Q: The target is thioredoxin: METQIEHLNVKSIIENNGNVLLDFYAEWCGPCQKLLPTIHKLTDELKDDVLIQKVDVDDYQELAAKYSIRNIPTLIFFKNGKPVDRHTGLITERNLRDKINRLA

The starting nanobody, numbered sequentially along its chain: QVQLQESGGGLVQPGGSLRLSCAASGLTGTVLTMSWYRQAPGKERELVATTTVADGSTQYADSVKGRFTISRDNAKNTVSLQMNSLKPEDTAVYYCNLKEETPYAVFDYWGQGTQVTVSS

Computed backbone of the complex, before any changes:
């Protein structure tokens, strides 16, 4: 399936969904690529519990600056429009599930 | 802890030259890029020059092409910026930047900056 990249309205995504996970990444980032299978799996499995949105830092440089992204991958967790947790670097599937479950 | 130390800034007349240096210490991973940025008063930080470590390629801002040259000493993890034909518009604080890849993340490090002032 071929997906056209459209301009993300991250503010709308965060405000209009209860639980949101932003995954800041880049294609040249080795650790980001290692995390990708986990992100894909949980996006499918937890679609009713959290909206997982990948954010390419090369395409959204102002957004990366707004959230002070100094390392990638960086995961920022939002509940009802507010950032409530943040993780930098690789994370295991188990730990990521635990963090997502805490949003409930 | 990765630390970046810039040196070589100062006051120079238009048309003059300066050579900036940045030494990296505390590296535990692979260096992906080393770069120079600058920020003039009241302006946003802008990329000046970058070098990609794996293939040695370089990129420059249009405003400095032909006047500035970035180079790297692999043995000492030092990057330099040779600045020739300096103009008043080049006045800024110059920052060294380094991207380091570890097994866990890619990290972005910044130096404290060195002032370059070009005036008569």
């Amino acid at each position: 399936m071929e997906t056209q990249i459209e301009h993300l309205n991250v503010k709308s995504i965060i405000e209009n969904n209860g639980n949101v996970l932003l995954d800041f990444y880049a294609e040249w980032c080795g650790p980001c690529q290692k995390l990708l299978p986990t992100i894909h799996k949980l996006t499918d499995e937890l679609k009713d519990d959290v909206l997982i949105q990948k954010v390419d830092v090369d395409d959204y440089q102002e957004l990366a600056a707004k959230y002070s992204i100094r390392n990638i991958p960086t995961l920022i967790f939002f509940k009802n429009g507010k950032p409530v947790d943040r993780h930098t670097g690789l994370i295991t599937e188990r730990n990521l599930r635990d963090k997502i479950n805490r949003l409930a | 802890q990765v630390q970046l130390q810039e040196s070589g800034g100062g006051l120079v007349q238009p048309g003059g030259s300066l050579r900036l240096s940045c030494a990296a210490s505390g590296l535990t991973g692979t260096v992906l890029t080393m770069s120079w940025y600058r920020q003039a008063p009241g302006k946003e930080r802008e990329l000046v020059a970058t070098t990609t470590v794996a293939d040695g390629s370089t990129q420059y801002a249009d405003s400095v092409k032909g006047r500035f040259t970035i180079s790297r000493d692999n043995a000492k993890n030092t990057v330099s910026l040779q600045m020739n034909s300096l103009k008043p518009e080049d006045t800024a604080v110059y920052y060294c930047n380094l991207k380091e890849e570890t097994p866990y993340a890619v990290f972005d490090y910044w130096g404290q900056g060195t002032q370059v002032t070009v005036s008569s």

A: All structures and outcomes here are computational, coming from a structure prediction model rather than an assay.

Q: In the binder's CDR3, Tyr104 forms a backbone-to-backbone hydrogen bond with the target's Leu90. Which way does Y104M move binding?

A: Predicted binding deteriorates sharply, with no reliable pose. Methionine can make the same backbone bond, so that contact doesn't explain the loss.

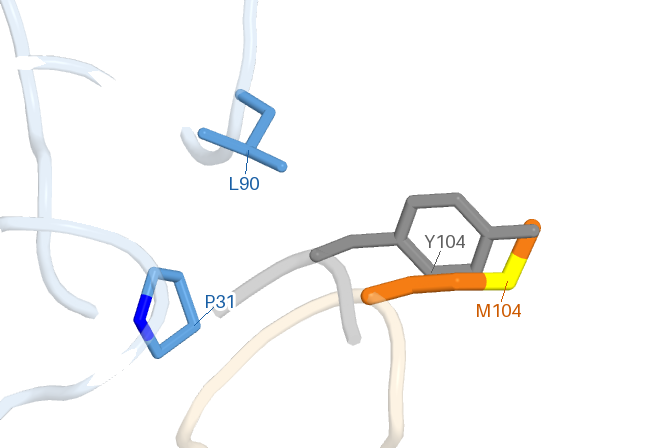
Y104M overlaid on the earlier pose near Pro31 and Leu90, with the old side chain gray, the new orange and target residues blue. These views use one predicted model apiece and draw its polar contacts as dashes; the text goes by what most predictions agree on, which may be fewer bonds.

Q: Leu32 in CDR1 rests against the target's Trp28, and Thr102 in CDR3 grazes its Pro31. If we make L32S and T102R, do we lose affinity?

A: Yes, predicted affinity falls steeply, and the placement becomes uncertain. Serine may cover tryptophan poorly, but either replacement could be responsible.

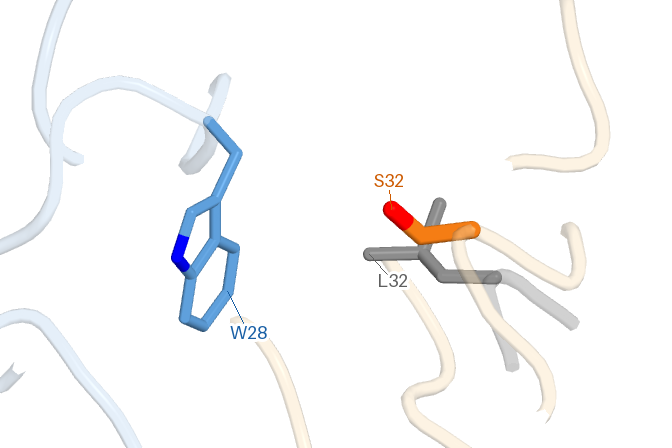
L32S beside the target's Trp28.

Q: Lys99 in CDR3 also lies against the target's Trp28. Does K99L leave affinity intact?

A: No, computed affinity drops greatly, and no dependable pose emerges. Leucine can also lie against a ring, so the cause is unclear.

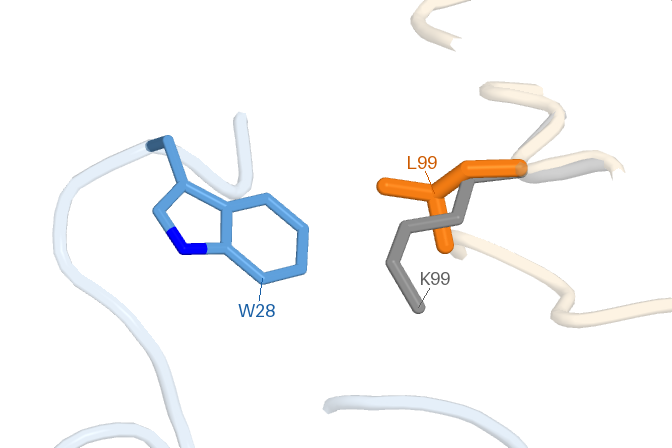
K99L overlaid on the earlier pose, by the target's Trp28.

Q: Glu101 in CDR3 contacts the target's Pro31 and hydrogen-bonds to its Gly30 backbone. Would you expect E101P, with Y104S at the Leu90 contact, to loosen the hold?

A: Yes, the modelled hold loosens drastically, leaving no trustworthy pose. Proline might distort the loop, though the replacements can't be separated.

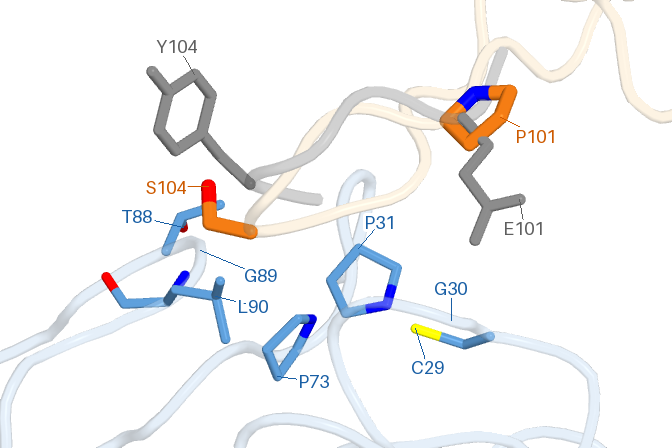
E101P and Y104S overlaid on the earlier pose, near the target's Gly30, Pro31 and Leu90.

Q: Val106 in CDR3 sits against the target's Trp28 and Cys29, pairing backbones with its Ile72. How does V106I affect binding?

A: Predicted binding deteriorates severely, without a settled pose. Isoleucine adds just one carbon, which suggests a snug site.

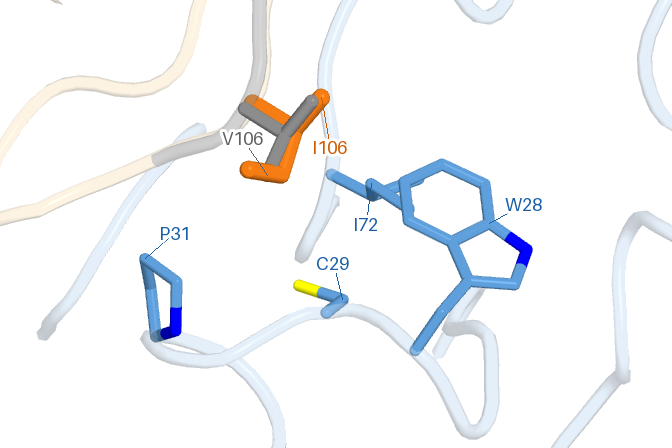
V106I among the target's Trp28, Cys29, Pro31 and Ile72.

Q: Pro103 in CDR3 only brushes the target's Pro31, Lys34 and Leu90. Does P103L cost affinity?

A: No, predicted affinity is kept. Leucine skims Pro31 and Leu90, probably too peripheral to matter, and Glu101 loses its Gly30 bond. The starting nanobody remains the working design.

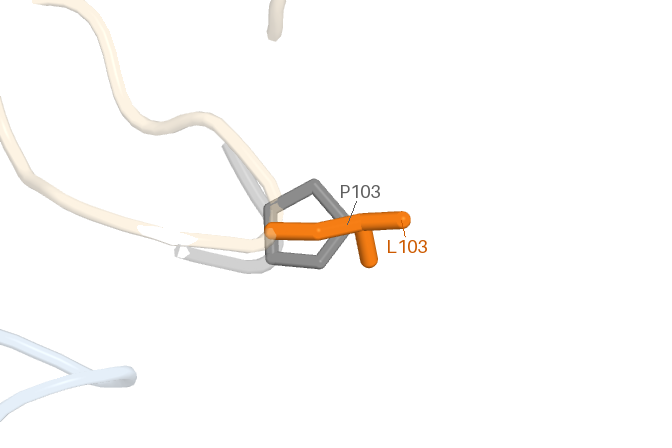
P103L, with no target residue close enough to draw.

Q: Ala105 in CDR3 lightly touches the target's Pro31, Ile72, Pro73 and Gly89, while Asp108 pairs backbones with its Arg70. Is affinity intact after A105P and D108V?

A: No, computed affinity drops heavily, and the pose is unresolved. Proline could disturb the neighboring backbone bonds, but valine may contribute too.

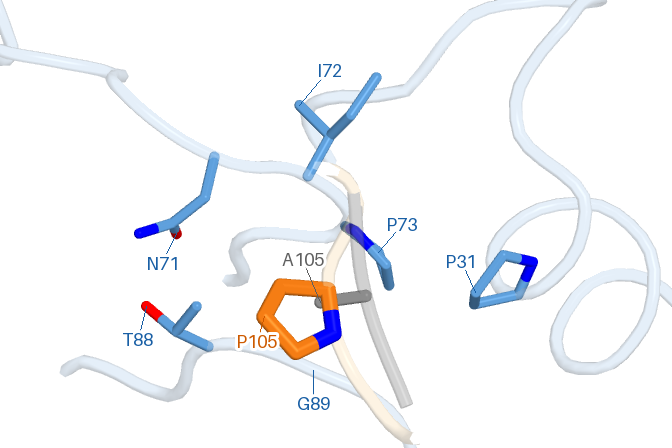
A105P near the target's Pro31, Ile72, Pro73 and Gly89.

Q: Would combining P103E and Y104M, at the edge of the interface by the target's Leu90, loosen the hold?

A: No, the modelled hold tightens, and this variant becomes the working design. Met104 keeps the backbone bond and adds side-chain packing on Leu90. Glu103 grazes Pro31, Lys34 and Leu90, and Glu101's Gly30 bond disappears. Since Y104M alone fares badly, methionine seems to depend on Glu103, perhaps through altered loop flexibility.

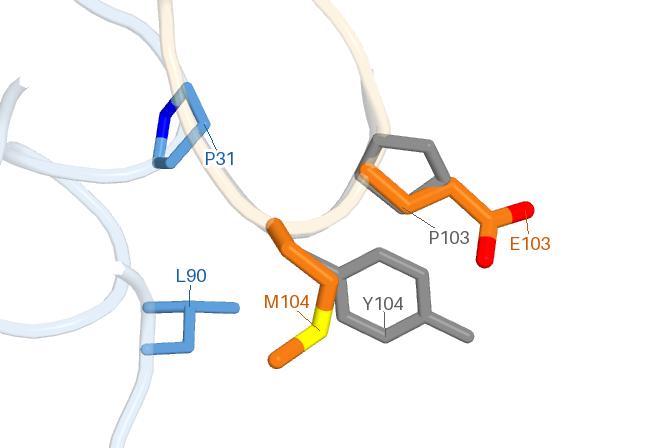
P103E and Y104M beside the target's Pro31 and Leu90.

Q: Asp108 in CDR3 meets the target's Arg70 through its backbone. What does D108Q do to binding?

A: Predicted binding is about unchanged. Glutamine keeps that bond and adds nothing, suggesting the negative charge is dispensable. Asp108 stays.

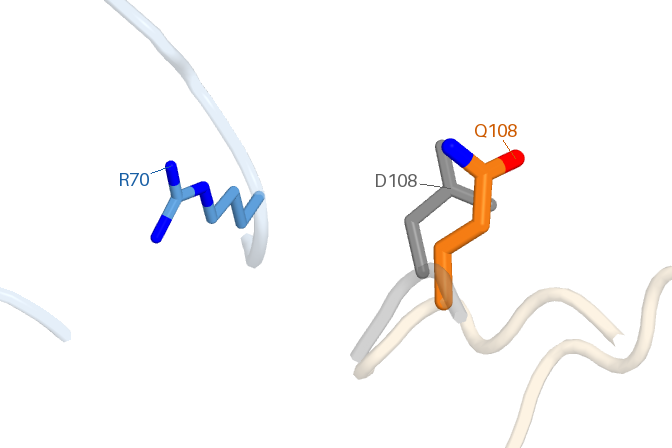
D108Q beside the target's Arg70.

Q: Glu101 now just leans on the target's Pro31. Do we lose affinity with E101V?

A: Yes, predicted affinity plummets, with no credible pose. Glutamate's reach or polarity may matter even without the Gly30 bond.

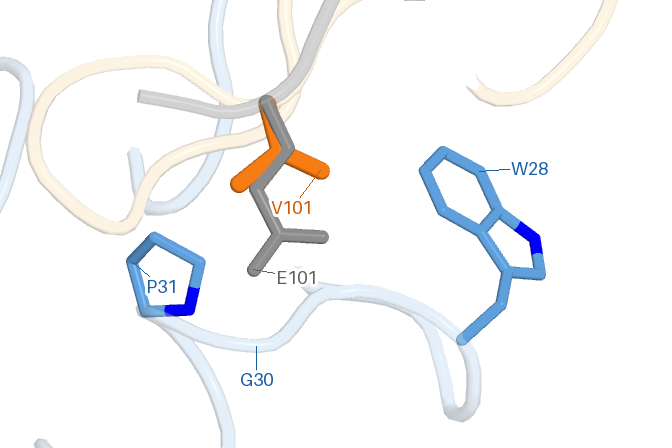
E101V overlaid on the earlier pose, near the target's Trp28, Gly30 and Pro31.

Q: Thr102 skims the target's Pro31, and Met104 nestles against its Leu90. Do T102N and M104Y preserve affinity?

A: No, computed affinity drops. Asn102 still skims Pro31, while Tyr104 keeps the backbone bond but loses the Leu90 packing. That loss is a plausible cause, though asparagine may share responsibility.

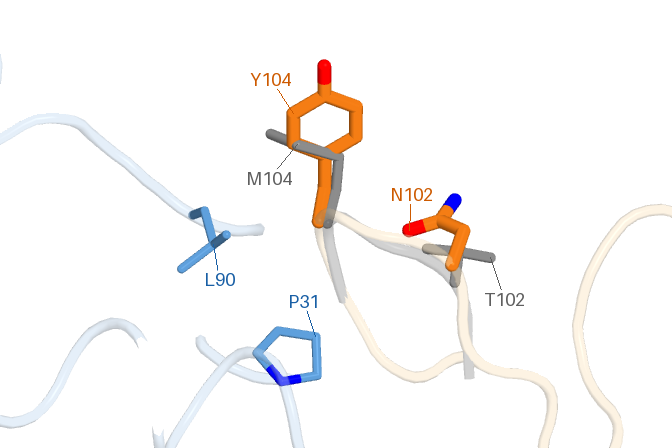
T102N and M104Y near the target's Pro31 and Leu90.

Q: Would T102Y, at that same glancing contact with Pro31, loosen the hold?

A: Yes, the modelled hold loosens greatly, and the binder has no clear placement. So faint a contact doesn't explain this; the loop may not accommodate a bulky residue.

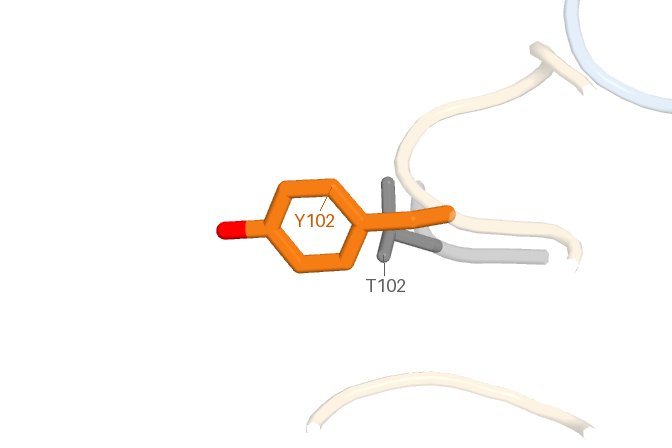
T102Y overlaid on the earlier pose, with no target residue close enough to draw.

Q: Which way does binding go with E101L, where glutamate meets the target's Pro31?

A: Predicted binding deteriorates sharply, without a reliable pose. As with valine, a hydrophobic side chain seems a poor substitute here.

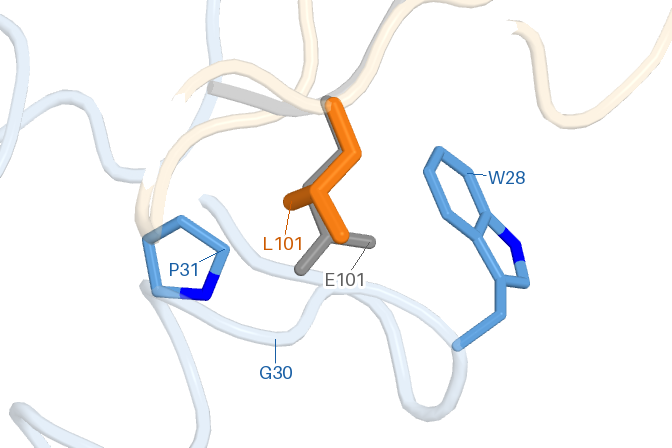
E101L overlaid on the earlier pose, near the target's Trp28, Gly30 and Pro31.

Q: Asp108 offers only its backbone bond to the target's Arg70. If we make D108F, do we lose affinity?

A: No, the predicted gain is large, and this variant becomes the working design. Phenylalanine keeps the bond and settles against the target's Trp28, Ile69, Arg70 and Ile72, probably burying a hydrophobic patch that aspartate and glutamine leave unused.

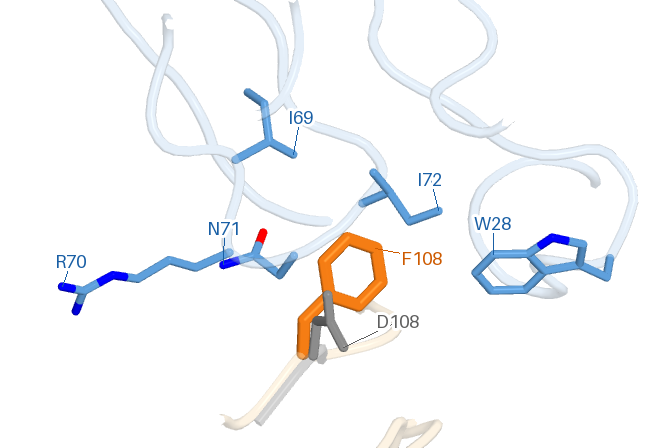
D108F among the target's Trp28, Ile69, Arg70, Asn71 and Ile72.

Q: Lys99 still lies against the target's Trp28. Does K99L leave this working design's affinity intact?

A: Yes, computed affinity is intact, and leucine also contacts Trp28. The same replacement badly hurts the starting design, so the improved interface may now cushion it. Lys99 stays.

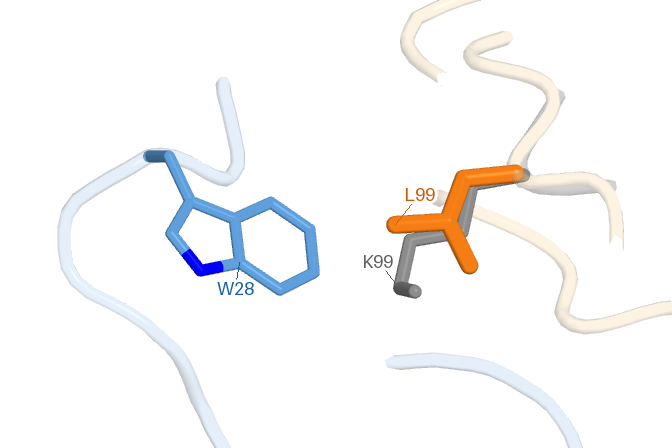
K99L beside the target's Trp28.

Q: Phe108 covers the target's Trp28, Ile69, Arg70 and Ile72. Would you expect F108M to loosen the hold?

A: No, the modelled hold is essentially unchanged. Methionine keeps those contacts and the backbone bond and reaches the target's Asn71, although Leu32 leaves Trp28. Hydrophobic bulk seems to suffice without a ring. Phe108 stays.

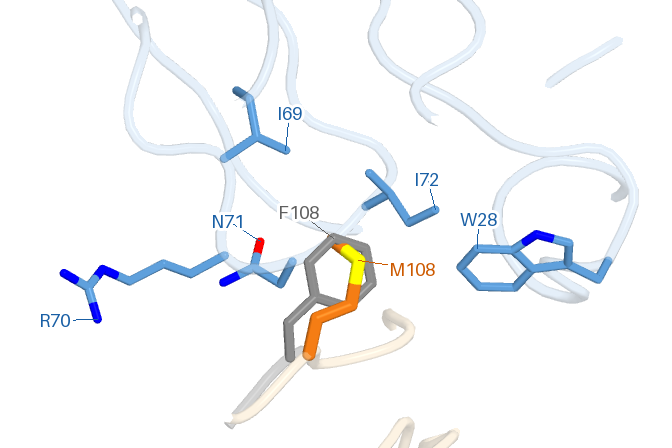
F108M among the target's Trp28, Ile69, Arg70, Asn71 and Ile72.

Q: Glu101 rests on the target's Pro31, and Phe107 in CDR3 on its Asn71. How does binding respond to E101H with F107T?

A: Predicted binding deteriorates greatly. Both contacts persist, and Thr107 even gains a hydrogen bond to Asn71, so the contacts don't explain it. Losing glutamate fits the other results at 101, but losing the ring could also matter.

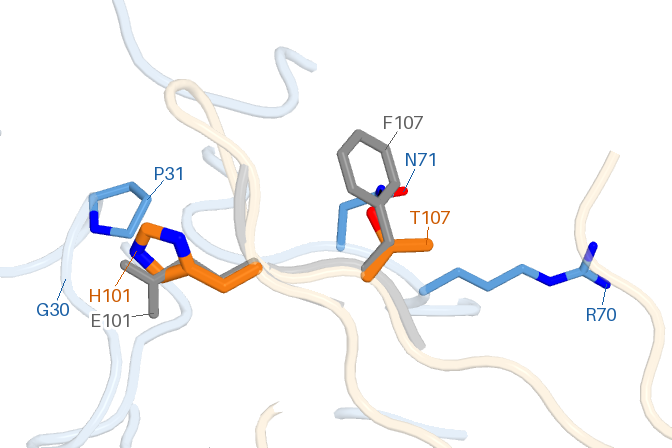
E101H and F107T near the target's Gly30, Pro31, Arg70 and Asn71.

Q: Does F108Y, in the patch around the target's Trp28 and Ile69, cost affinity?

A: Yes, predicted affinity falls. Tyrosine keeps the backbone bond and the packing on Trp28, Arg70 and Ile72, but loses Ile69. Its hydroxyl probably suits this nonpolar spot poorly.

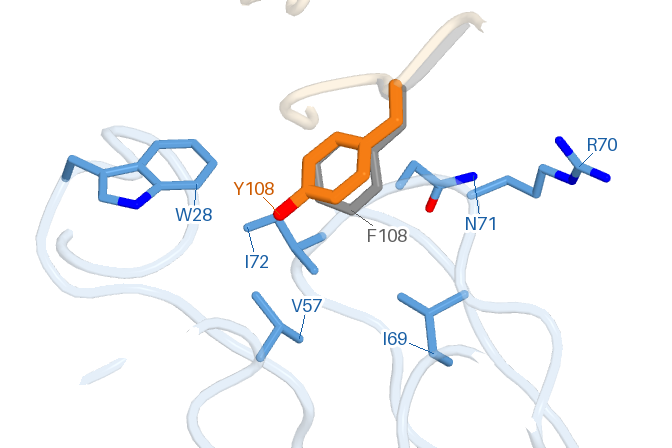
F108Y near the target's Trp28, Ile69, Arg70 and Ile72.

Q: Which design is best overall?

A: The one carrying P103E, Y104M and D108F, predicted to bind far better than the start, with moderate confidence in its interface: QVQLQESGGGLVQPGGSLRLSCAASGLTGTVLTMSWYRQAPGKERELVATTTVADGSTQYADSVKGRFTISRDNAKNTVSLQMNSLKPEDTAVYYCNLKEETEMAVFFYWGQGTQVTVSS

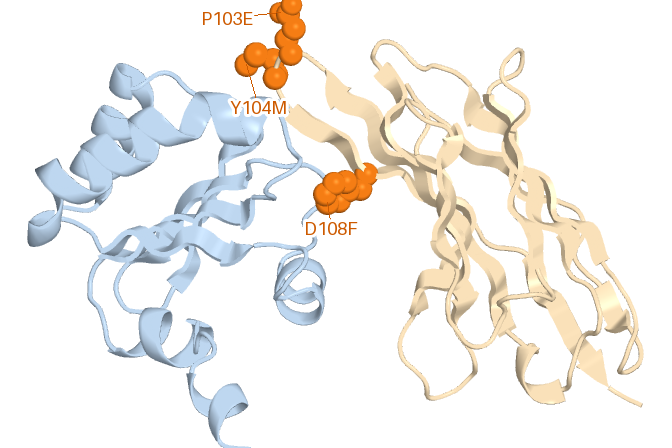
The final complex, with the target pale blue, the binder pale orange and the changed side chains as orange spheres.

Q: What does this target want from a binder?

A: The predictions favor a CDR3 whose residues 104, 106 and 108 pair backbones with the target's Leu90, Ile72 and Arg70. Side chains then cover nonpolar surface: phenylalanine or methionine at 108, valine at 106, and methionine at 104 when accompanied by Glu103. The target's Trp28 is the hub, also met by the binder's Leu32 and Lys99, while Glu101 and Phe107 rest on the target's Pro31 and Asn71.

They disfavor valine or leucine at 101, isoleucine at 106, and tyrosine at 102 or 108. Prolines at 101 or 105 are suspect, though seen only alongside other replacements. At 99 and 104, a replacement's predicted effect depends on the rest of the loop.